# Shaping a Nanobody Against the Phosphomevalonate Dehydratase Small Subunit

The target was the small subunit of phosphomevalonate dehydratase. Its binding site combined a largely hydrophobic helical stretch with neighboring loops that mixed nonpolar, polar and charged side chains.

Target sequence: MEIKGRSISKGIVEGEALVSHKPISFLGGVNKEGIVVDRESDIYGKSIKDRILVFPTGKGSTVGSYVIYALGRKGILKGIVNRECEPIVATGAILGRIPLVDNIDISKIETGDWVVLDGDKGIVKIYKRD

The binder was a nanobody, a single antibody domain whose framework supports three variable loops, CDR1, CDR2 and CDR3.

Starting nanobody sequence: QVQLQESGGGLVQAGGSLRLSCAASGSISGILIMGWYRQAPGKQRELVAAITNTDIELYANSVKGRFTISRDNAANTVYLQMNSLKPEDTAVYYCNVERQVSSGKNEQYWGQGTQVTVSS

Co-folded model of the target and the binder:
């Protein structure tokens, strides 16, 4: 399945999807190893490392851009798909060189799906797991 | 309210080191991030380094590899070890804390600033 969205941050990556249906705050919600530590998160305890992180939108402090930047530069956060990207996540992804496409119906993506994220063209290719 | 006590600034020769500290007291529950900003004359205040309550370290590109941020959680104190100092590091350094005060609301608190002067 291929879905056209909006290119927010360039680059092409692929990996297994990790889907949250709730907004994510990167300040305080994810640790330095990429584990989700926000106990109210529907992906609490999961690792974002080596995955395409799929969530509706970000929330929280403007400092969250720096946190996203740091996670991208460490290779922990490698790709983002949003329903609607807000400026903090966009800025962090651009500076951290994390491919990001938004305007995607994220209900089409399930945790465990293989995702090819084309941030240059604004395209998300979804390969359902068996 | 959060009170911030800064120390450790001063005058140092290029290539030297300084260690800044900042202790937070008062209403310290809900601190999300502690760190340092700096402002040189005629320039805007910029992030230098910070550490989150989940141990993510943030650095400006200009200081990466030379400065190290650390935190003593028991003392609610953040430290900035500044090595290999350059004249361009000359600035007033401000401790900064961001705290979640209620659901969806954060507040920032600033120290008085400490002067760091690096002579050539």
């Amino acid at each position: 399945m291929e879905i056209k969205g909006r290119s927010i941050s360039k680059g092409i990556v692929e990996g297994e999807a990790l889907v949250s249906h709730k907004p994510i705050s990167f300040l305080g919600g994810v640790n330095k190893e990429g584990i989700v530590v926000d106990r109210e998160s529907d992906i609490y305890g999961k690792s974002i490392k080596d995955r395409i992180l799929v969530f509706p939108t970000g929330k929280g402090s403007t400092v969250g851009s720096y946190v996203i930047y740091a996670l991208g530069r460490k290779g922990i956060l490698k790709g983002i798909v949003n329903r609607e990207c807000e400026p903090i996540v966009a800025t962090g992804a651009i500076l951290g060189r994390i491919p990001l496409v938004d305007n995607i119906d994220i209900s089409k993506i399930e945790t465990g799906d293989w995702v090819v994220l084309d941030g240059d063209k604004g395209i998300v290719k979804i390969y359902k797991r068996d | 309210q959060v009170q911030l006590q800064e120390s450790g600034g001063g005058l140092v020769q290029a290539g030297g080191s300084l260690r800044l500290s900042c202790a937070a007291s008062g209403s310290i529950s809900g601190i999300l991030i502690m760190g340092w900003y700096r402002q040189a004359p005629g320039k805007q205040r910029e992030l230098v380094a910070a550490i989150t309550n989940t141990d993510i370290e943030l650095y400006a590109n200009s200081v990466k590899g030379r400065f190290t941020i650390s935190r003593d959680n028991a003392a609610n104190t953040v430290y900035l070890q500044m090595n290999s100092l350059k004249p361009e590091d000359t600035a007033v350094y401000y401790c900064n804390v961001e705290r979640q005060v209620s659901s969806g609301k954060n507040e920032q608190y600033w120290g008085q600033g400490t002067q760091v002067t690096v002579s050539s």

Residues were numbered sequentially along each chain, without an antibody numbering scheme. Every structure and outcome below reflected a computational prediction of the interface, and none came from an experiment.

In the starting complex, nanobody residues L32, I33 and T52 gathered around target L27. CDR2 residues T54, D55 and I56 lay along the target loop from G28 to K32. Nanobody L47, L58 and N61 met the target helix, and E98 in CDR3 formed a hydrogen bond with target S61. Each mutant was built from the best design so far, called the baseline, and compared with it.

## The target loops from L27 to S61

The first mutation, D55S, shortened a CDR2 aspartate that rested against target K32. It was predicted to weaken binding, and the starting design remained the baseline. The mutant could not be placed reliably on the target, so its contacts were unknown. Removing a negative charge beside a lysine may have cost some electrostatic attraction.

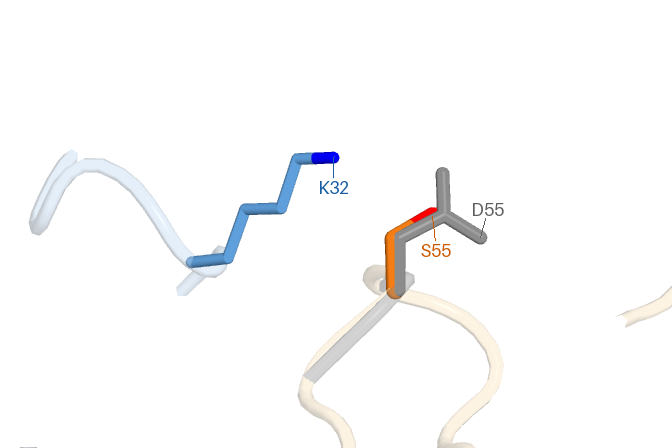
D55S is shown near target K32, with the old side chain in gray, the new one in orange and the target residue in blue. Each close-up shows one of several predicted models, with close polar atoms joined by dashes; only those that persist from model to model count as bonds in the text.

In CDR1, I33S replaced a branched hydrophobic side chain that packed against target L27. The result was a predicted gain, and this mutant became the baseline. The serine only grazed target L27 and V63, but nanobody E98 now packed against that leucine. A smaller residue at position 33 probably left room for its neighbors to settle against the target.

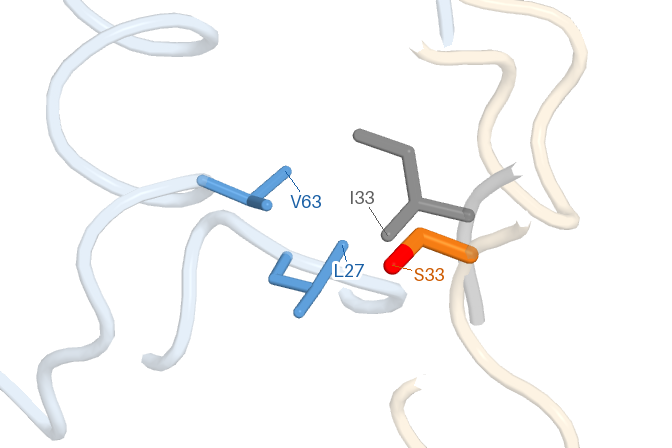
I33S is shown beside target L27 and V63.

N53S+Q100K changed a CDR2 asparagine that lightly touched target G28 and a CDR3 glutamine with no consistent partner. The pair was expected to enhance affinity, and both mutations were carried forward. S53 kept the same marginal contact, whereas K100 formed a salt bridge with target E40. Nanobody S103 also gained a hydrogen bond to that glutamate, and nanobody A50 met target V63. The new charge pair offered the likeliest explanation, although neither mutation was made alone.

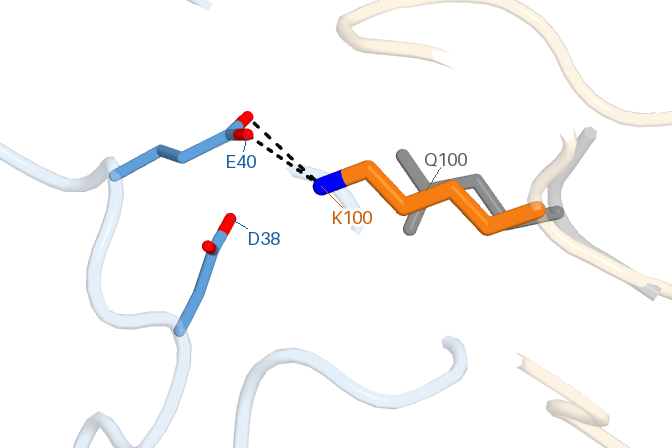
Q100K is shown with target D38 and E40.

K100R then exchanged the lysine that paired with target E40 for the other strongly basic residue. This mutant was a poorer predicted binder, so lysine stayed. Arginine found no lasting contact, and the contacts gained by nanobody A50 and S103 disappeared. Positive charge alone was apparently insufficient, perhaps because the longer side chain and its flat guanidinium group did not suit the local geometry.

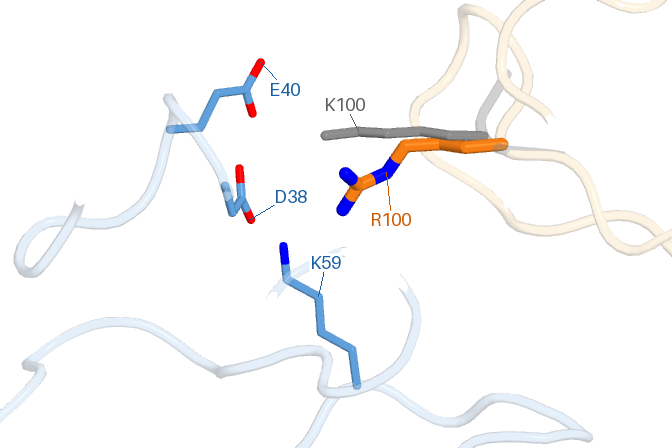
K100R is shown among target D38, E40 and K59.

E98V altered the CDR3 glutamate that lay against target L27 and hydrogen-bonded to target S61. A large predicted loss followed. Valine still touched the leucine but had no side-chain oxygen to accept the hydrogen bond. Both links to target E40 were also lost, along with the contact between nanobody A50 and target V63. The glutamate may therefore have helped to position CDR3 as well as supplying its own bond.

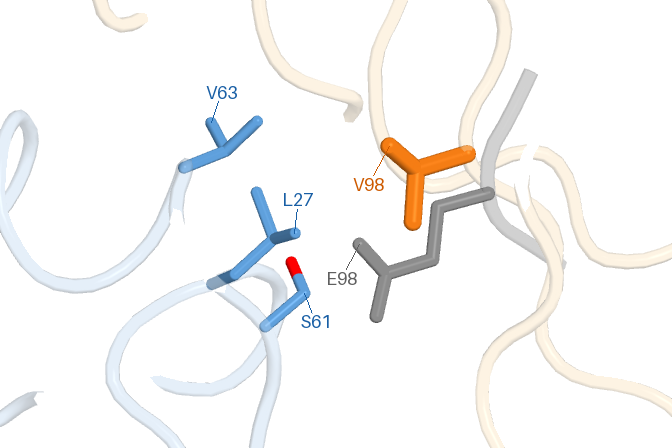
E98V is shown facing target L27, S61 and V63.

The double mutant T54H+L58Y changed two CDR2 positions. T54 had touched target G28, V30 and N31 and hydrogen-bonded to the V30 backbone, while L58 had leaned on target Y66 and V67. Together the mutations were predicted to weaken binding greatly and were discarded. Histidine contacted target N31 and V37 without the backbone bond, tyrosine retained only target Y66, and nanobody A50 parted from target V63. Either larger side chain could have disturbed a close fit.

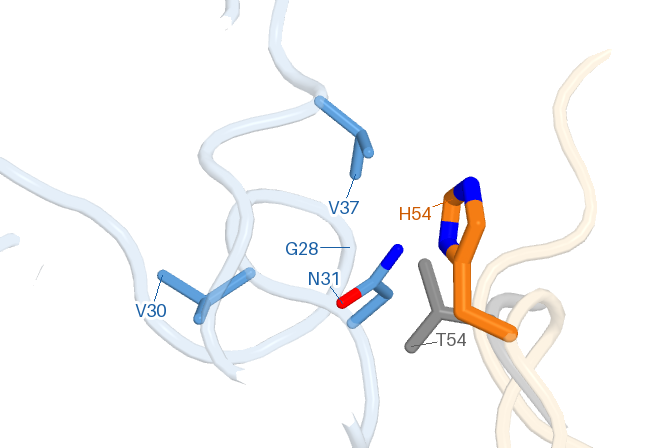
T54H is shown with target G28, V30, N31 and V37.

With E98L, the glutamate contacting target L27 and S61 gave way to a nonpolar residue nearer its own length than valine. This was expected to reduce affinity sharply, and glutamate was retained. No dependable arrangement of the complex emerged, so contacts could not explain the loss. Leucine did, however, share valine's inability to form a side-chain hydrogen bond.

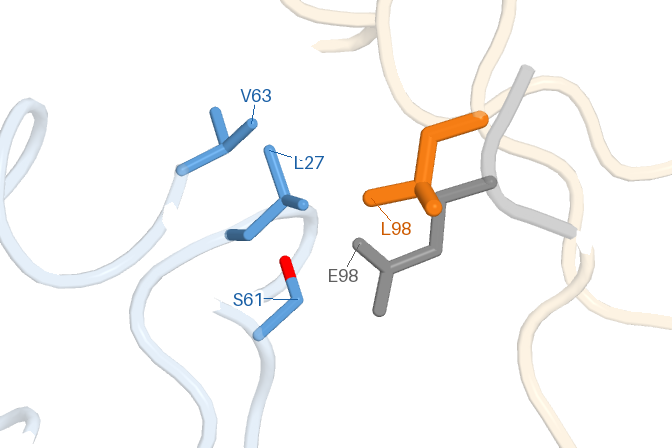
E98L is shown near target L27, S61 and V63.

S33W put the largest amino acid in place of the serine that brushed target L27 and V63. The mutant was a much poorer predicted binder and was set aside. Its position on the target was too uncertain to interpret. Since serine had already outperformed isoleucine here, lack of space for an indole ring was a reasonable inference.

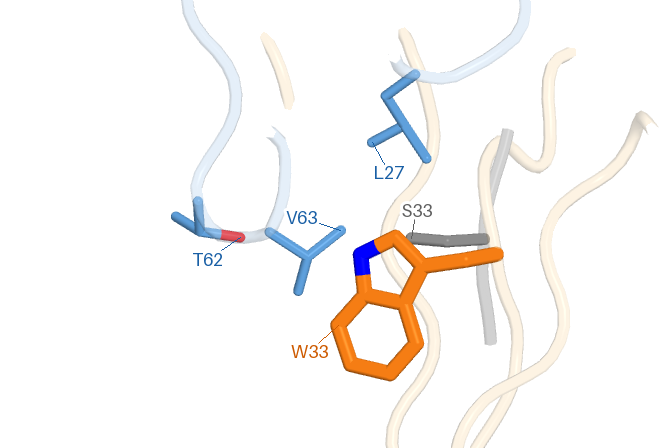
S33W is shown with target L27, T62 and V63.

## The junction of target loop and helix

I56F enlarged a CDR2 isoleucine that, in the current baseline, packed only against target K32. It produced a large predicted gain, and the new baseline carried I33S+N53S+I56F+Q100K. The phenyl ring reached N31 and K32 in the target loop as well as V67, A70 and L71 in the target helix. Nanobody L47 picked up target T62, while nanobody L58 let go of target V67. The ring seemed to fill a recess between loop and helix, burying nonpolar surface beyond the reach of isoleucine.

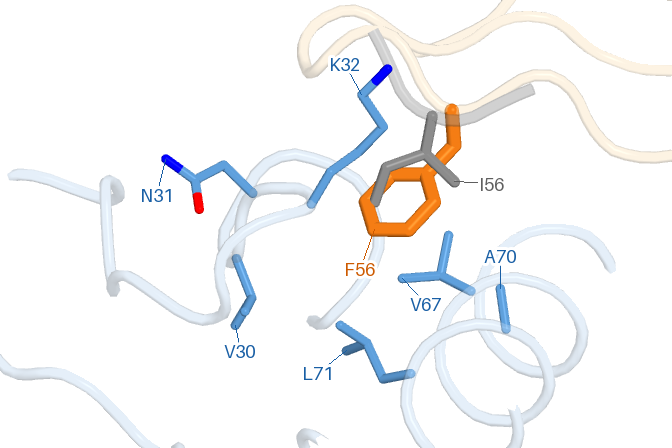
I56F is shown amid target V30, N31, K32, V67, A70 and L71.

F56R replaced that ring, which spanned the target loop and helix, with a flexible, charged side chain. Binding was predicted to weaken substantially, so phenylalanine stayed. Arginine hydrogen-bonded to the backbone of target V30 and N31 and touched target K32 and V67, but no longer packed against target A70 or L71. Nanobody T54 also lost its own bond to the target backbone. The new polar contacts probably could not repay the lost packing and the cost of partly burying a charge.

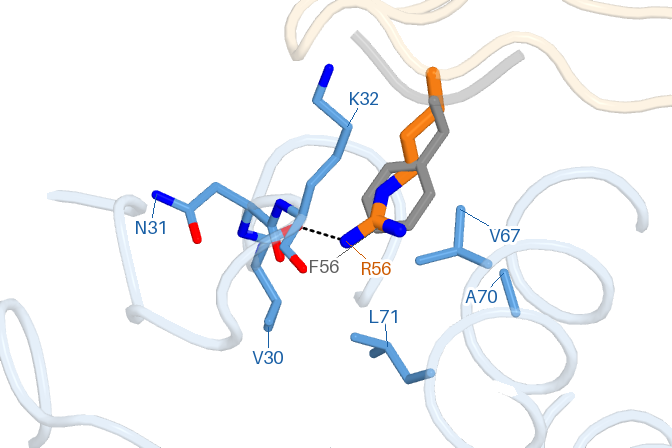
F56R is shown with target V30, N31, K32, V67, A70 and L71.

L58V+E98V shortened both the leucine resting on target Y66 and the glutamate contacting target L27 and S61. The combination was expected to reduce affinity and was not kept. V58 still met target Y66 and V98 still met target L27, but the hydrogen bond was gone. This agreed with the earlier losses at position 98. The penalty was smaller than for E98V alone, but the baseline had changed, so the difference could not be credited to L58V.

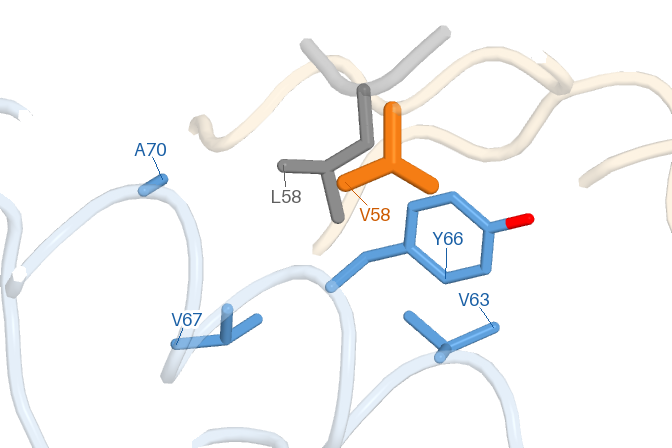
L58V is shown against target V63, Y66, V67 and A70.

In F56I+K105Y, the ring between the target loop and helix reverted to isoleucine, and a CDR3 lysine with no regular target contact became tyrosine. The predicted loss was large. I56 held only target N31 and K32, and Y105 found no partner. Nanobody L58 regained target V67, while nanobody L47 lost target T62, reversing the shifts seen with I56F. Loss of the ring was the probable cause, though an effect of K105Y could not be excluded.

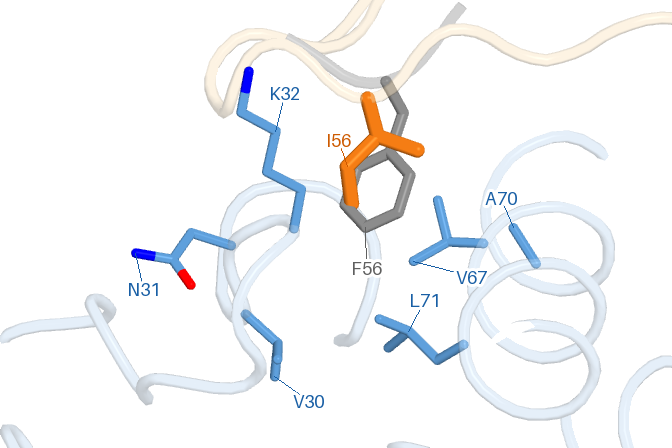
F56I is shown among target V30, N31, K32, V67, A70 and L71.

## Around target Y66 and E40

Y59K+K100L changed a CDR2 tyrosine that skimmed target Y66 and the lysine paired with target E40. This mutant was a poorer predicted binder, leaving the baseline unchanged. K59 remained at the fringe of the interface, L100 made no persistent contact, and nanobody L47 lost target T62. The missing salt bridge plausibly contributed, as it may have with K100R, but the added charge at position 59 was never tested separately.

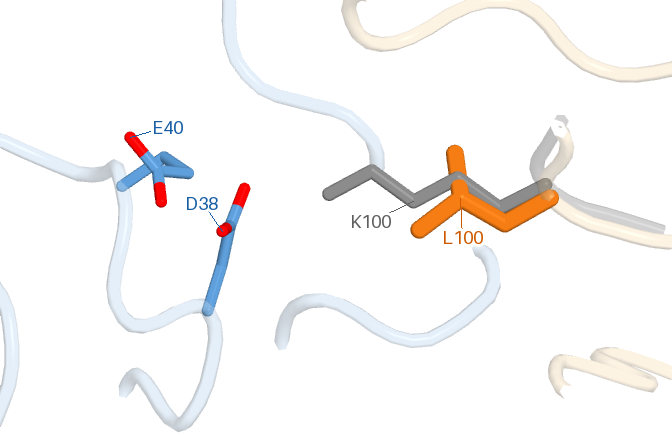
K100L is shown near target D38 and E40.

Y59L changed only the tyrosine at the edge of target Y66. Predicted affinity was essentially unchanged, and the baseline kept tyrosine. Leucine made the same glancing contact, which suggested that neither the aromatic ring nor its hydroxyl contributed much to the interface.

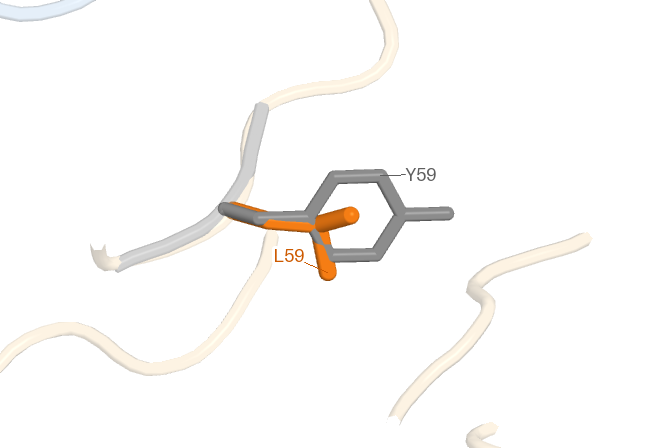
Y59L is shown with no target residue near enough to be drawn.

## The CDR1 and CDR2 surface

D55E+F56I lengthened an aspartate that by now only grazed target K32 and removed the adjacent ring from between the target loop and helix. The pair was predicted to weaken binding markedly and was dropped. E55 stayed peripheral, and I56 packed only against target K32. Once again nanobody L58 recovered target V67 as nanobody L47 left target T62. Two mutants sharing F56I had now fared alike, pointing to the ring without establishing that D55E was harmless.

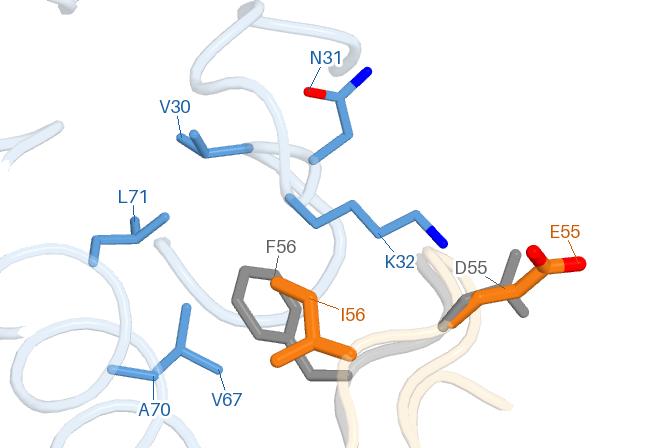
D55E+F56I is shown with target V30, N31, K32, V67, A70 and L71.

F56H substituted a smaller, polar ring for the phenylalanine touching target N31, K32, V67, A70 and L71. It was expected to reduce affinity, and F56 was retained. Histidine preserved all those contacts except target A70 and added a hydrogen bond to the target V30 backbone, while nanobody L58 regained target V67. The loss was milder than with arginine, consistent with a recess that suited a flat ring but favored a nonpolar one.

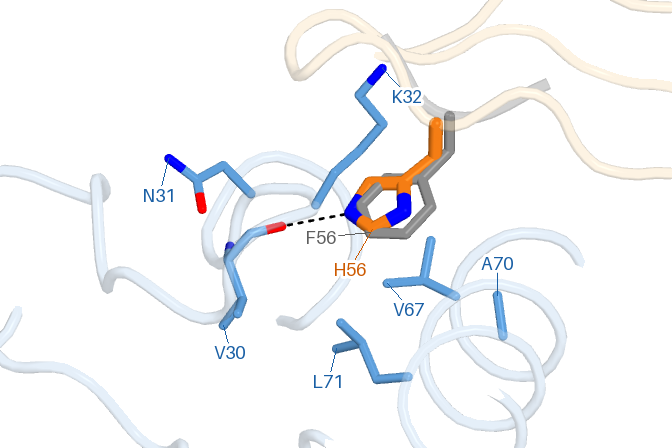
F56H is shown beside target V30, N31, K32, V67, A70 and L71.

S33T+D55E added one carbon each to the serine, which in this baseline packed against target L27, and to the aspartate at the margin of target K32. These conservative changes gave a much poorer predicted binder. Both new residues kept the same contacts, and only the packing of nanobody L47 against target T62 was lost, so the contacts did little to explain the size of the effect. Crowding by the branched threonine would fit the other results at position 33, but D55E might also have contributed.

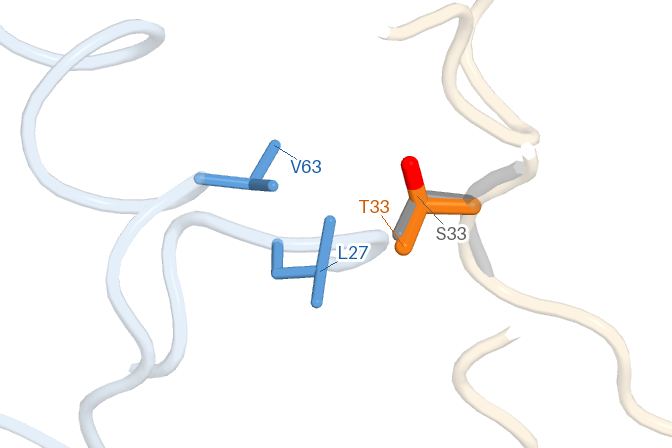
S33T is shown next to target L27 and V63.

L58M exchanged the leucine lying on target Y66 for a longer, unbranched side chain. The outcome was a predicted loss, and leucine stayed. Methionine kept target Y66 and also reached target V63, so its contacts did not account for the result. One possibility was that holding the more flexible side chain in place cost more than the extra packing returned.

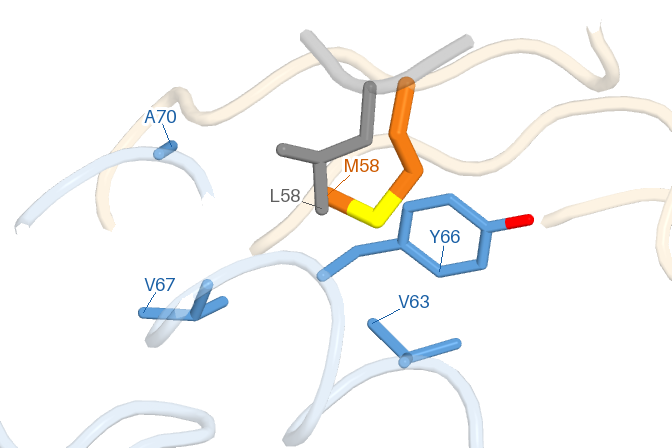
L58M is shown alongside target V63, Y66, V67 and A70.

## The interface as a whole

The best design carried I33S+N53S+I56F+Q100K and was a much better predicted binder than the starting nanobody. Its interface was modeled with confidence.

Final nanobody sequence: QVQLQESGGGLVQAGGSLRLSCAASGSISGILSMGWYRQAPGKQRELVAAITSTDFELYANSVKGRFTISRDNAANTVYLQMNSLKPEDTAVYYCNVERKVSSGKNEQYWGQGTQVTVSS

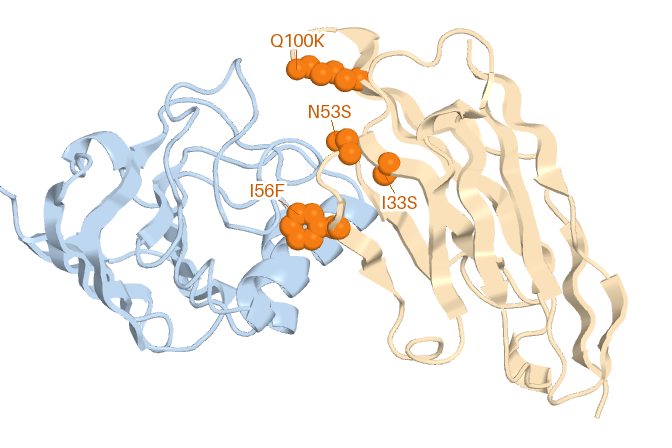
The final complex is shown with the target in pale blue, the nanobody in pale orange and the side chains changed by I33S+N53S+I56F+Q100K as orange spheres.

Against this target, the predictions favored a nonpolar aromatic ring at nanobody position 56, where phenylalanine bridged the target loop at N31 and K32 and the target helix at V67, A70 and L71. They favored a small serine at position 33, which joined nanobody L32, T52 and E98 around target L27. In CDR3, the preferred residues were a glutamate at 98, hydrogen-bonded to target S61, and a lysine at 100, which shared target E40 with nanobody S103. Nanobody T54 supplied a hydrogen bond to the target V30 backbone, and nanobody L47, A50 and L58 covered the target helix. Position 59 tolerated leucine as well as tyrosine.

The predictions disfavored bulk at 33, isoleucine or polar residues at 56, nonpolar replacements at 98, arginine at 100 and methionine at 58. Enlarging 54 and 58 together was also unfavorable, as was serine at 55 in the starting design. An extra contact or hydrogen bond did not by itself raise predicted affinity, which appeared to depend on each side chain matching the size and polarity of its site.